The target is a bacterial transcriptional regulator of the ArsR family: MNPRREQSLDRDQQILDRLAKIEHKVDSIEQTNAFALRPEAERYFAEVKKIFGRSIRRAQVYLAADGARSVQEIAKHLGMQRQNVGPDLKHLGNEGLLELVDSRSNRDIWAKKPVDRTLRITPFLCKEFNFQKNGLRQKPGKRSSRPKKKR

The starting design is an 89-residue minibinder: SRRERRRQRRLRYLFRRFLRLAEQAHNGFKDLHRAIAALQAAQAAPDAGSPAGQRRIRRLYRRIDRLQNYLERLIDQMEATVAAARALH

Folding the sequences together gives this model.
Amino acid sequence: MNPRREQSLDRDQQILDRLAKIEHKVDSIEQTNAFALRPEAERYFAEVKKIFGRSIRRAQVYLAADGARSVQEIAKHLGMQRQNVGPDLKHLGNEGLLELVDSRSNRDIWAKKPVDRTLRITPFLCKEFNFQKNGLRQKPGKRSSRPKKKR
Amino acid sequence: SRRERRRQRRLRYLFRRFLRLAEQAHNGFKDLHRAIAALQAAQAAPDAGSPAGQRRIRRLYRRIDRLQNYLERLIDQMEATVAAARALH
């Protein structure tokens, strides 16, 4: 019997508990950031909005870049041509909003950088353009699945 | 005014610092998840009980500890950055 195996299970649990505490602290800092840095976040976000301009397509491409989709998969998901999606992904990458996280086997996987959470870009784009988080159009009744209740 | 411009420059600096720290934390989380996955794989490997397997497992525990220490220090710096920004108000 290997007592190191039993001891490693205790270590592994300690690692996971510590990770959860770290994640909780990051979440807490983000809430505090909303007040102290909000004016500069809003100023910087105005520059980010210029990157999207009035391009509904670019917003959809950004939203679809979820860390699991390649260029071809984003194009198929959005019903767009690959020739239109690839340049937007590269442009957004050059602007510091997206990053390539994997390029194995001809699949260049794109993900959002942490600035998305700091500036709440995804919620803004969903609201501004009436999209789901995946870049598809918001379904009718998405705000509420029930009729409004009025008195 | 000159005082308001100075305050705005400091807030901009603190915001950019917060973004850099958040990106470093993001990369640290990615490395940590990869190291945890590698540890689990090394523990499940047929040679986990061998001297070589045990050396690999020990290296992964040390790496994970260093990554968690690093992330905790980044969090302290992020908290300090927000506190400094709050003090300007």

The site is mostly helical. Binder helix 2 follows a stripe of target residues that includes Ile15, Arg18, Ile22 and Ile29. Helix 1 shares that stripe and also reaches the target's Leu37, Glu40 and Tyr44, along with a patch around Glu99 and Pro114.

All structures and binding outcomes here are computed, not measured. Each variant is compared with the template, meaning the best design so far.

## Ile75Thr

The binder's Ile75, on helix 2, lies against target Ile22, Lys25, Val26 and Ile29. According to the prediction, the Ile75Thr variant binds about as well as the template. The smaller threonine keeps only Lys25, but new contacts elsewhere, including a salt bridge from binder Asp76 to that lysine, may compensate. Isoleucine stays.

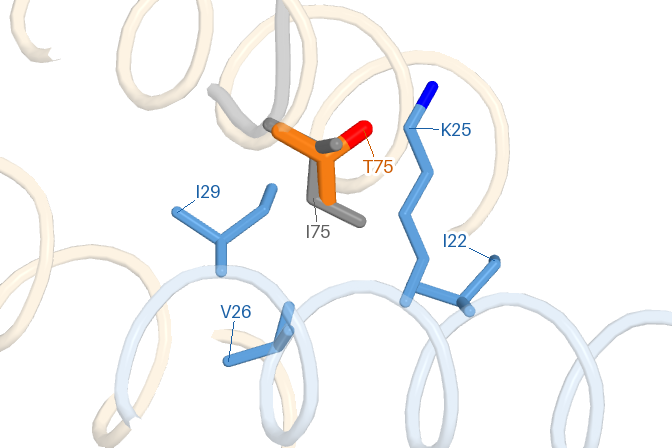
Ile75Thr beside target Ile22, Lys25, Val26 and Ile29, with the old side chain gray, the new one orange and target residues blue. These views use one predicted model apiece and draw its polar contacts as dashes; the description keeps to bonds found in a majority of the models.

## Phe15Leu

On binder helix 1, Phe15 nestles among target Leu37, Glu40, Ala41, Tyr44 and Leu119. Predicted binding with leucine is about as strong as the template's. Leucine reaches the same residues, suggesting that this largely hydrophobic pocket does not require an aromatic ring. The template is unchanged.

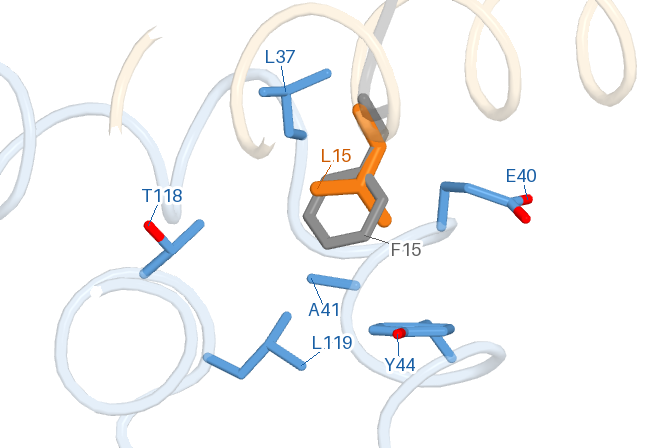
Phe15Leu with target Leu37, Glu40, Ala41, Tyr44 and Leu119.

## Asn27Tyr

The binder's Asn27, further along helix 1, has no lasting contact with the target. Asn27Tyr is predicted to enhance affinity, and this variant becomes the template. Tyrosine hydrogen-bonds to target Glu99 and rests against both it and Pro114. The likely advantage is reach combined with mixed chemistry: a ring to cover the proline and a hydroxyl to partner the carboxylate.

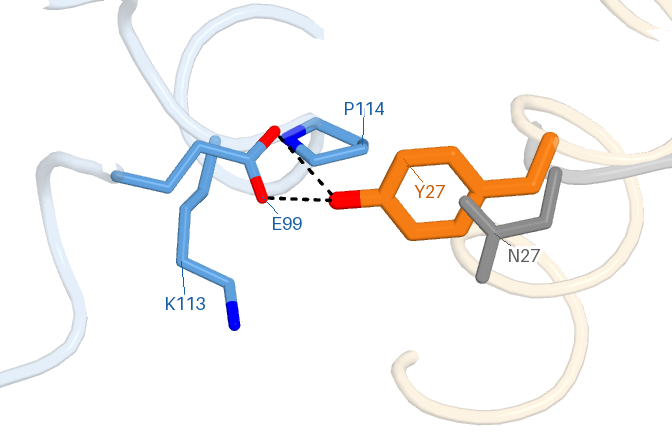
Asn27Tyr near target Glu99, Lys113 and Pro114.

## Tyr61Phe

Binder Tyr61, on helix 2, hydrogen-bonds to target Ser8 and Asp12 while leaning on Arg11 and Ile15. In the prediction, Tyr61Phe binds much like the template. Phenylalanine loses the hydrogen bonds but keeps the packing, so the hydroxyl seems to add little, perhaps because water can satisfy the same partners. Tyrosine stays.

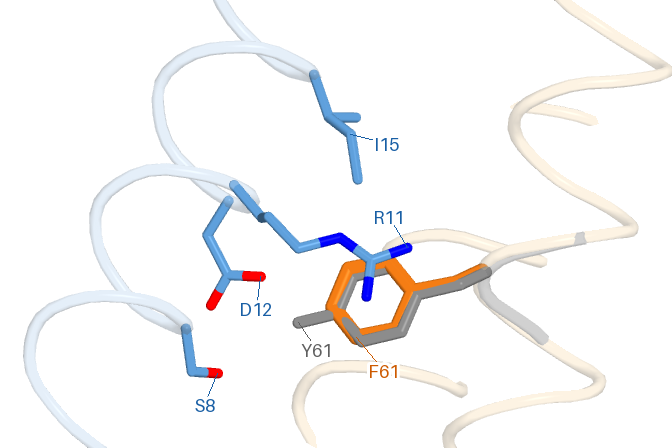
Tyr61Phe with target Ser8, Arg11, Asp12 and Ile15.

## Arg86Lys

Near the end of binder helix 2, Arg86 only grazes target Thr32 and Ala36. The lysine variant's modelled binding roughly matches the template's. Lysine keeps the charge and brushes Ala36 alone, probably too marginal a difference to matter. The change is not adopted.

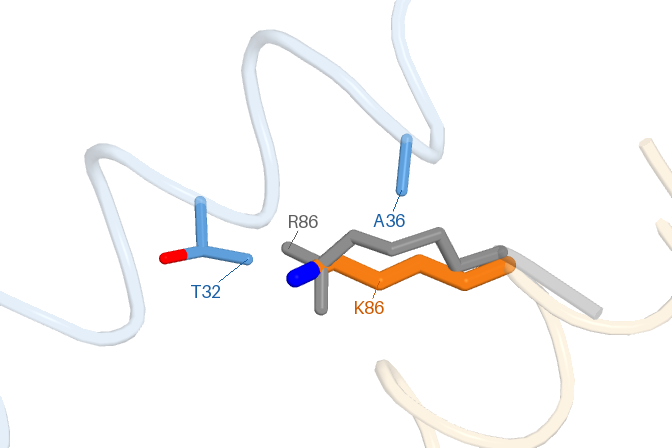
Arg86Lys near target Thr32 and Ala36.

## Ile36Tyr

The binder's Ile36, on helix 1, touches target Ile15. Ile36Tyr is predicted to leave affinity about where it is. The ring extends to target Asp12 and Leu16, but binder Gln43 loses its hydrogen bond to Asp12 and binder Ala85 loses touch with target Ala36. Gains and losses may cancel, and isoleucine stays.

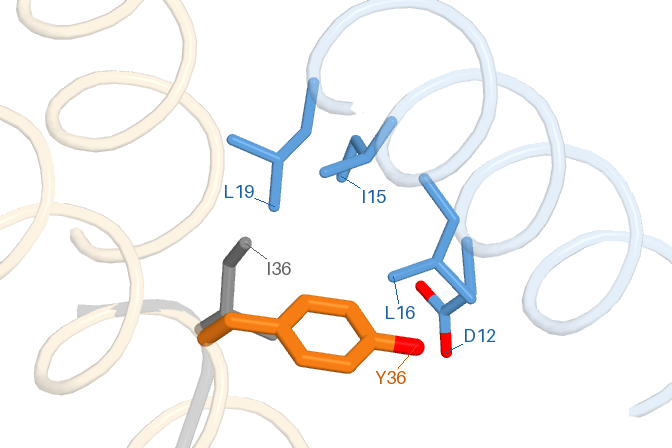
Ile36Tyr among target Asp12, Ile15, Leu16 and Leu19.

## Arg10Met

Arg10, early in binder helix 1, makes no consistent target contact. According to the prediction, Arg10Met binds about as well as the template. Methionine finds no partner either, which probably explains why removing the charge matters so little. Arginine remains.

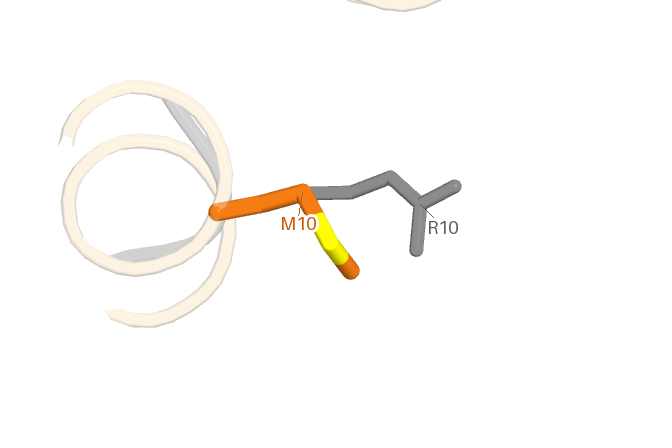
Arg10Met, with no target residue close enough to be drawn.

## Tyr27Trp

Binder Tyr27 hydrogen-bonds to target Glu99 and sits against it and Pro114. With tryptophan here, predicted binding is weaker than the template's. The larger ring only skims Glu99, losing the hydrogen bond and the proline contact, and binder His33 parts from target Leu19. Since asparagine also fares worse, tyrosine's particular shape and hydroxyl seem to count for more than bulk. Tyrosine is kept.

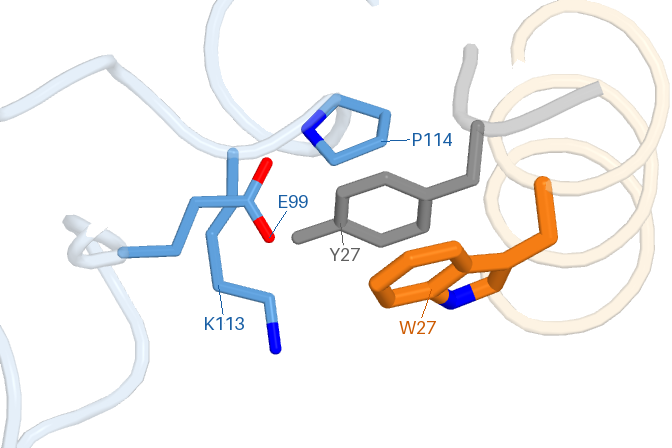
Tyr27Trp near target Glu99, Lys113 and Pro114.

## Glu79Trp

On binder helix 2, Glu79 rests against target Ile29. Glu79Trp is expected to roughly preserve affinity. Tryptophan adds a contact with target Thr32, while binder His89 stops packing against target Ala36. Extra hydrophobic surface apparently buys little here, and glutamate stays.

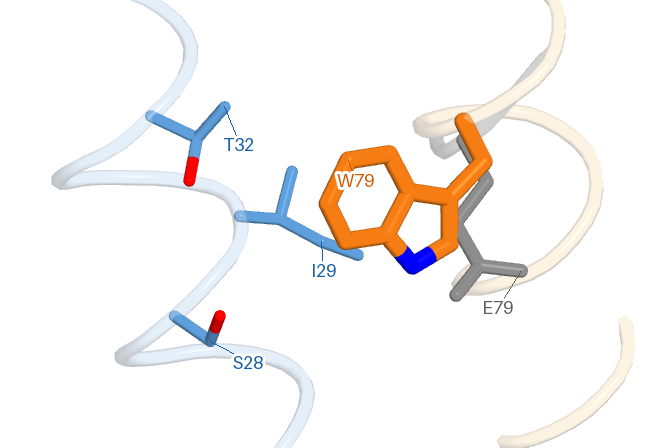
Glu79Trp beside target Ser28, Ile29 and Thr32.

## Phe18Tyr

The binder's Phe18, on helix 1, meets target Ile29, Glu30, Asn33 and Leu37. The prediction puts Phe18Tyr about level with the template. Tyrosine keeps these neighbors except Glu30 and gains no hydrogen bond, so the ring probably does the work in both versions. Phenylalanine remains.

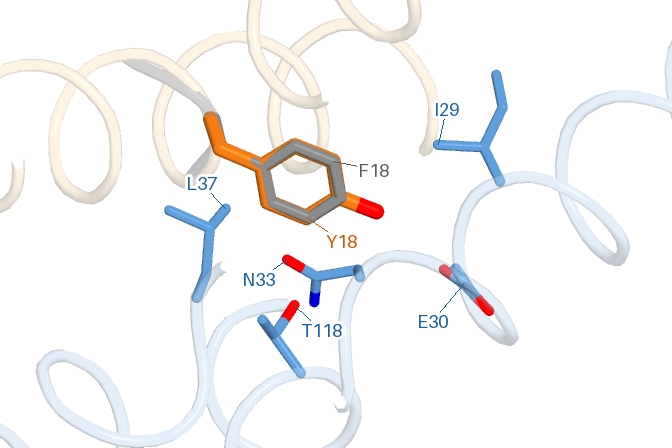
Phe18Tyr with target Ile29, Glu30, Asn33 and Leu37.

## Phe15Ala

Binder Phe15 still occupies the pocket formed by target Leu37, Glu40, Ala41, Tyr44 and Leu119. The alanine variant is predicted to bind less strongly than the template. Its methyl group reaches only Leu37 and Glu40, and binder Arg12 loses its salt bridge to Glu40. Given that leucine is tolerated, the likely problem is too little hydrophobic bulk to fill the pocket. Phenylalanine is kept.

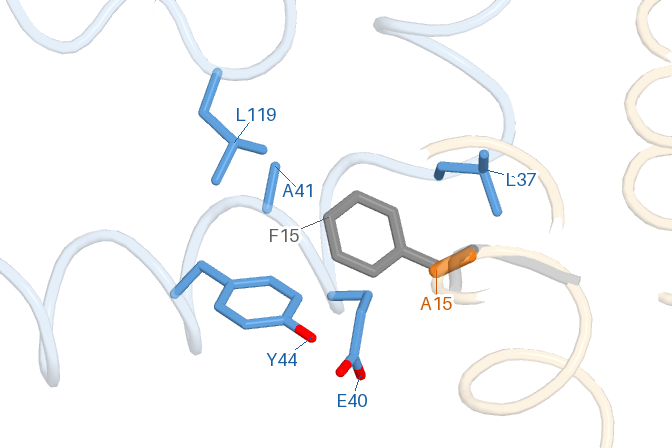
Phe15Ala with target Leu37, Glu40, Ala41, Tyr44 and Leu119.

## Asp65Glu

Asp65, on binder helix 2, forms a salt bridge with target Arg18. Asp65Glu is predicted to preserve affinity, more or less. Glutamate makes the same bridge, suggesting that the flexible arginine accommodates either length of acid. Aspartate stays.

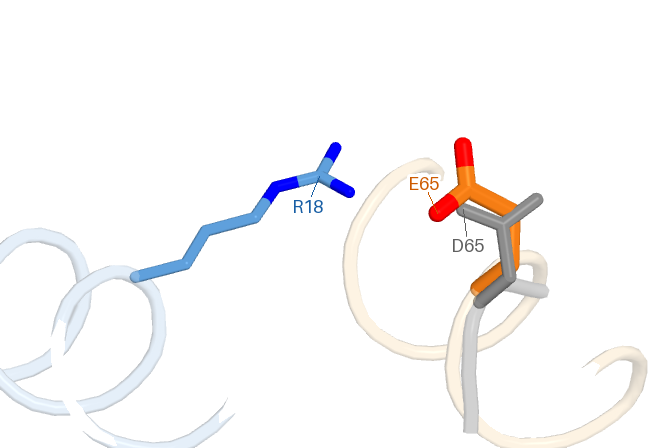
Asp65Glu beside target Arg18.

## Arg16Lys

The binder's Arg16, on helix 1, just brushes target Tyr44. According to the prediction, Arg16Lys binds no differently from the template. Lysine holds no stable contact, but there was probably little to lose. The change is set aside.

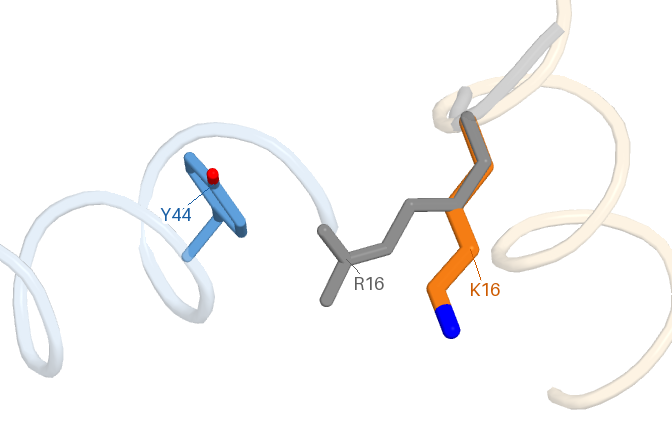
Arg16Lys near target Tyr44.

## Val82Ile

Val82, on binder helix 2, is in faint contact with target Ile29, Thr32 and Ala36. Computed binding with isoleucine is about as strong as the template's. The added carbon brings target Asn33 within reach, but every contact remains light, apparently too light to help. Valine stays.

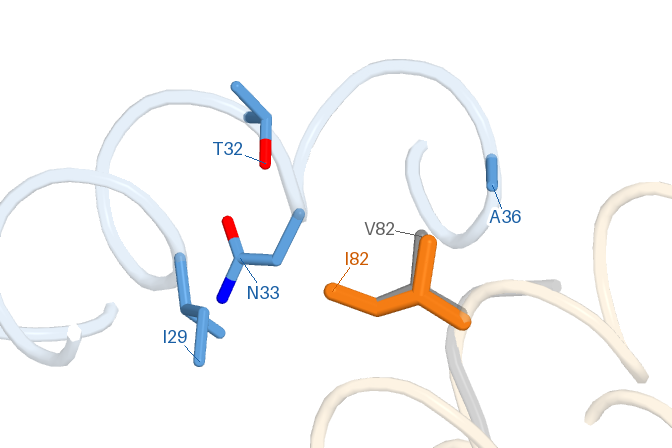
Val82Ile near target Ile29, Thr32, Asn33 and Ala36.

## Asn69Arg

Binder Asn69, on helix 2, hydrogen-bonds to target Arg18. Asn69Arg is predicted to leave affinity essentially unchanged. This is despite trading a hydrogen bond for neighboring positive charges, whose repulsion the nearby binder acids Asp65 and Glu72 may soften. Asparagine remains.

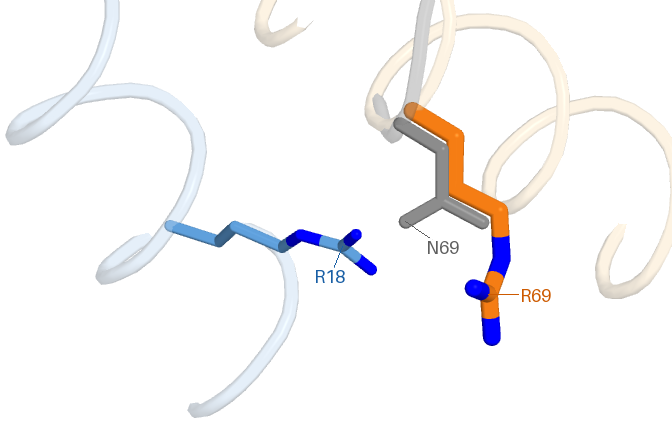
Asn69Arg beside target Arg18.

## Arg12Glu

On binder helix 1, Arg12 forms a salt bridge with target Glu40 but also lies near the like-charged Arg43. In the prediction, Arg12Glu binds about as well as the template. Glutamate makes only glancing contact with either residue, so an attraction and a repulsion may be disappearing together. Arginine stays.

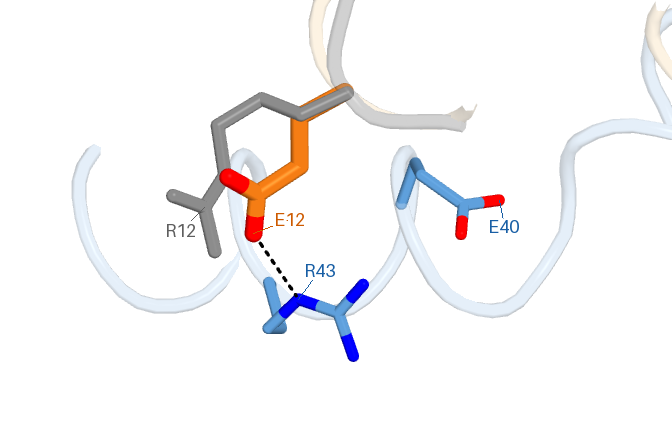
Arg12Glu near target Glu40 and Arg43.

## Lys30Arg

Lys30, on binder helix 1, forms a salt bridge with target Glu99 in the starting design but has no persistent contact in the current template. The arginine variant is predicted to bind more strongly and becomes the new template. Arginine has no persistent contact either. Elsewhere, binder Leu19 gains target Leu119, while binder Phe29 loses target Leu19. These contacts do not clearly explain the improvement.

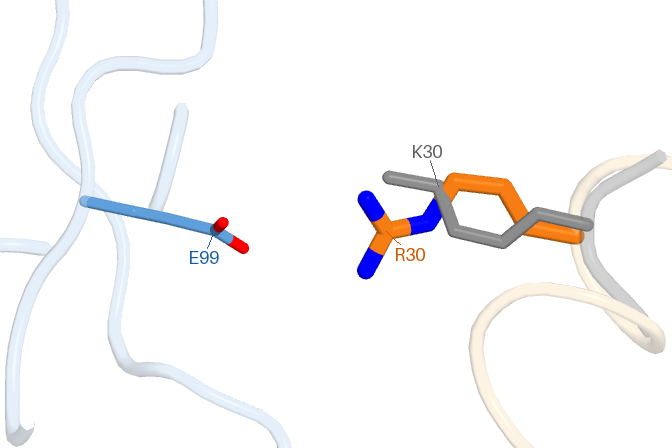
Lys30Arg near target Glu99.

## Leu11Arg

The binder's Leu11, on helix 1, lies against target Glu40. Leu11Arg is expected to keep affinity close to the template's. Arginine retains the contact and adds a salt bridge, but binder Arg12 loses its own bridge to Glu40, and binder Phe18 slips off target Leu37. The glutamate seems merely to switch partners, and leucine stays.

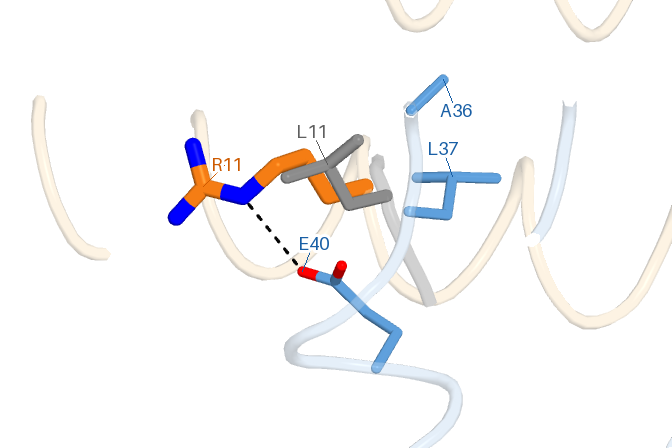
Leu11Arg with target Ala36, Leu37 and Glu40.

## What this target wants

The best design is Asn27Tyr/Lys30Arg, which is predicted to bind better than the start and has a confidently modelled interface: SRRERRRQRRLRYLFRRFLRLAEQAHYGFRDLHRAIAALQAAQAAPDAGSPAGQRRIRRLYRRIDRLQNYLERLIDQMEATVAAARALH

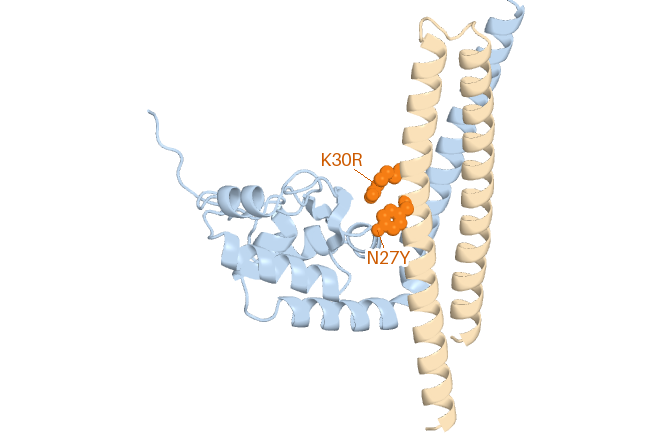
The final complex, with the target pale blue, the binder pale orange and the changed side chains as orange spheres.

The predictions favor a sizeable hydrophobic side chain at binder position 15, either phenylalanine or leucine, to fill the pocket by target Leu37, Tyr44 and Leu119. At position 27 they favor tyrosine, which spans target Glu99 and Pro114. With that tyrosine in place, arginine is preferred to lysine at 30, for reasons that remain unclear.

Around these positions, the modelled interface rests on broad packing. Either phenylalanine or tyrosine serves at binder positions 18 and 61, while the binder's Phe29, Ile64, Leu71, Ile75 and Met78 cover the target's hydrophobic stripe from Ile15 to Ile29. Binder acids at 65 and 72 pair with target Arg18, and Glu23 pairs with target Lys113. Many of these residues are never varied, so their individual worth is unknown.

The changes to avoid, going by the predictions, are shrinking position 15 to alanine and replacing Tyr27 with tryptophan or the original asparagine. Extra bulk at 36, 79 or 82 and rearranged charges around target Glu40 bring no clear predicted gain.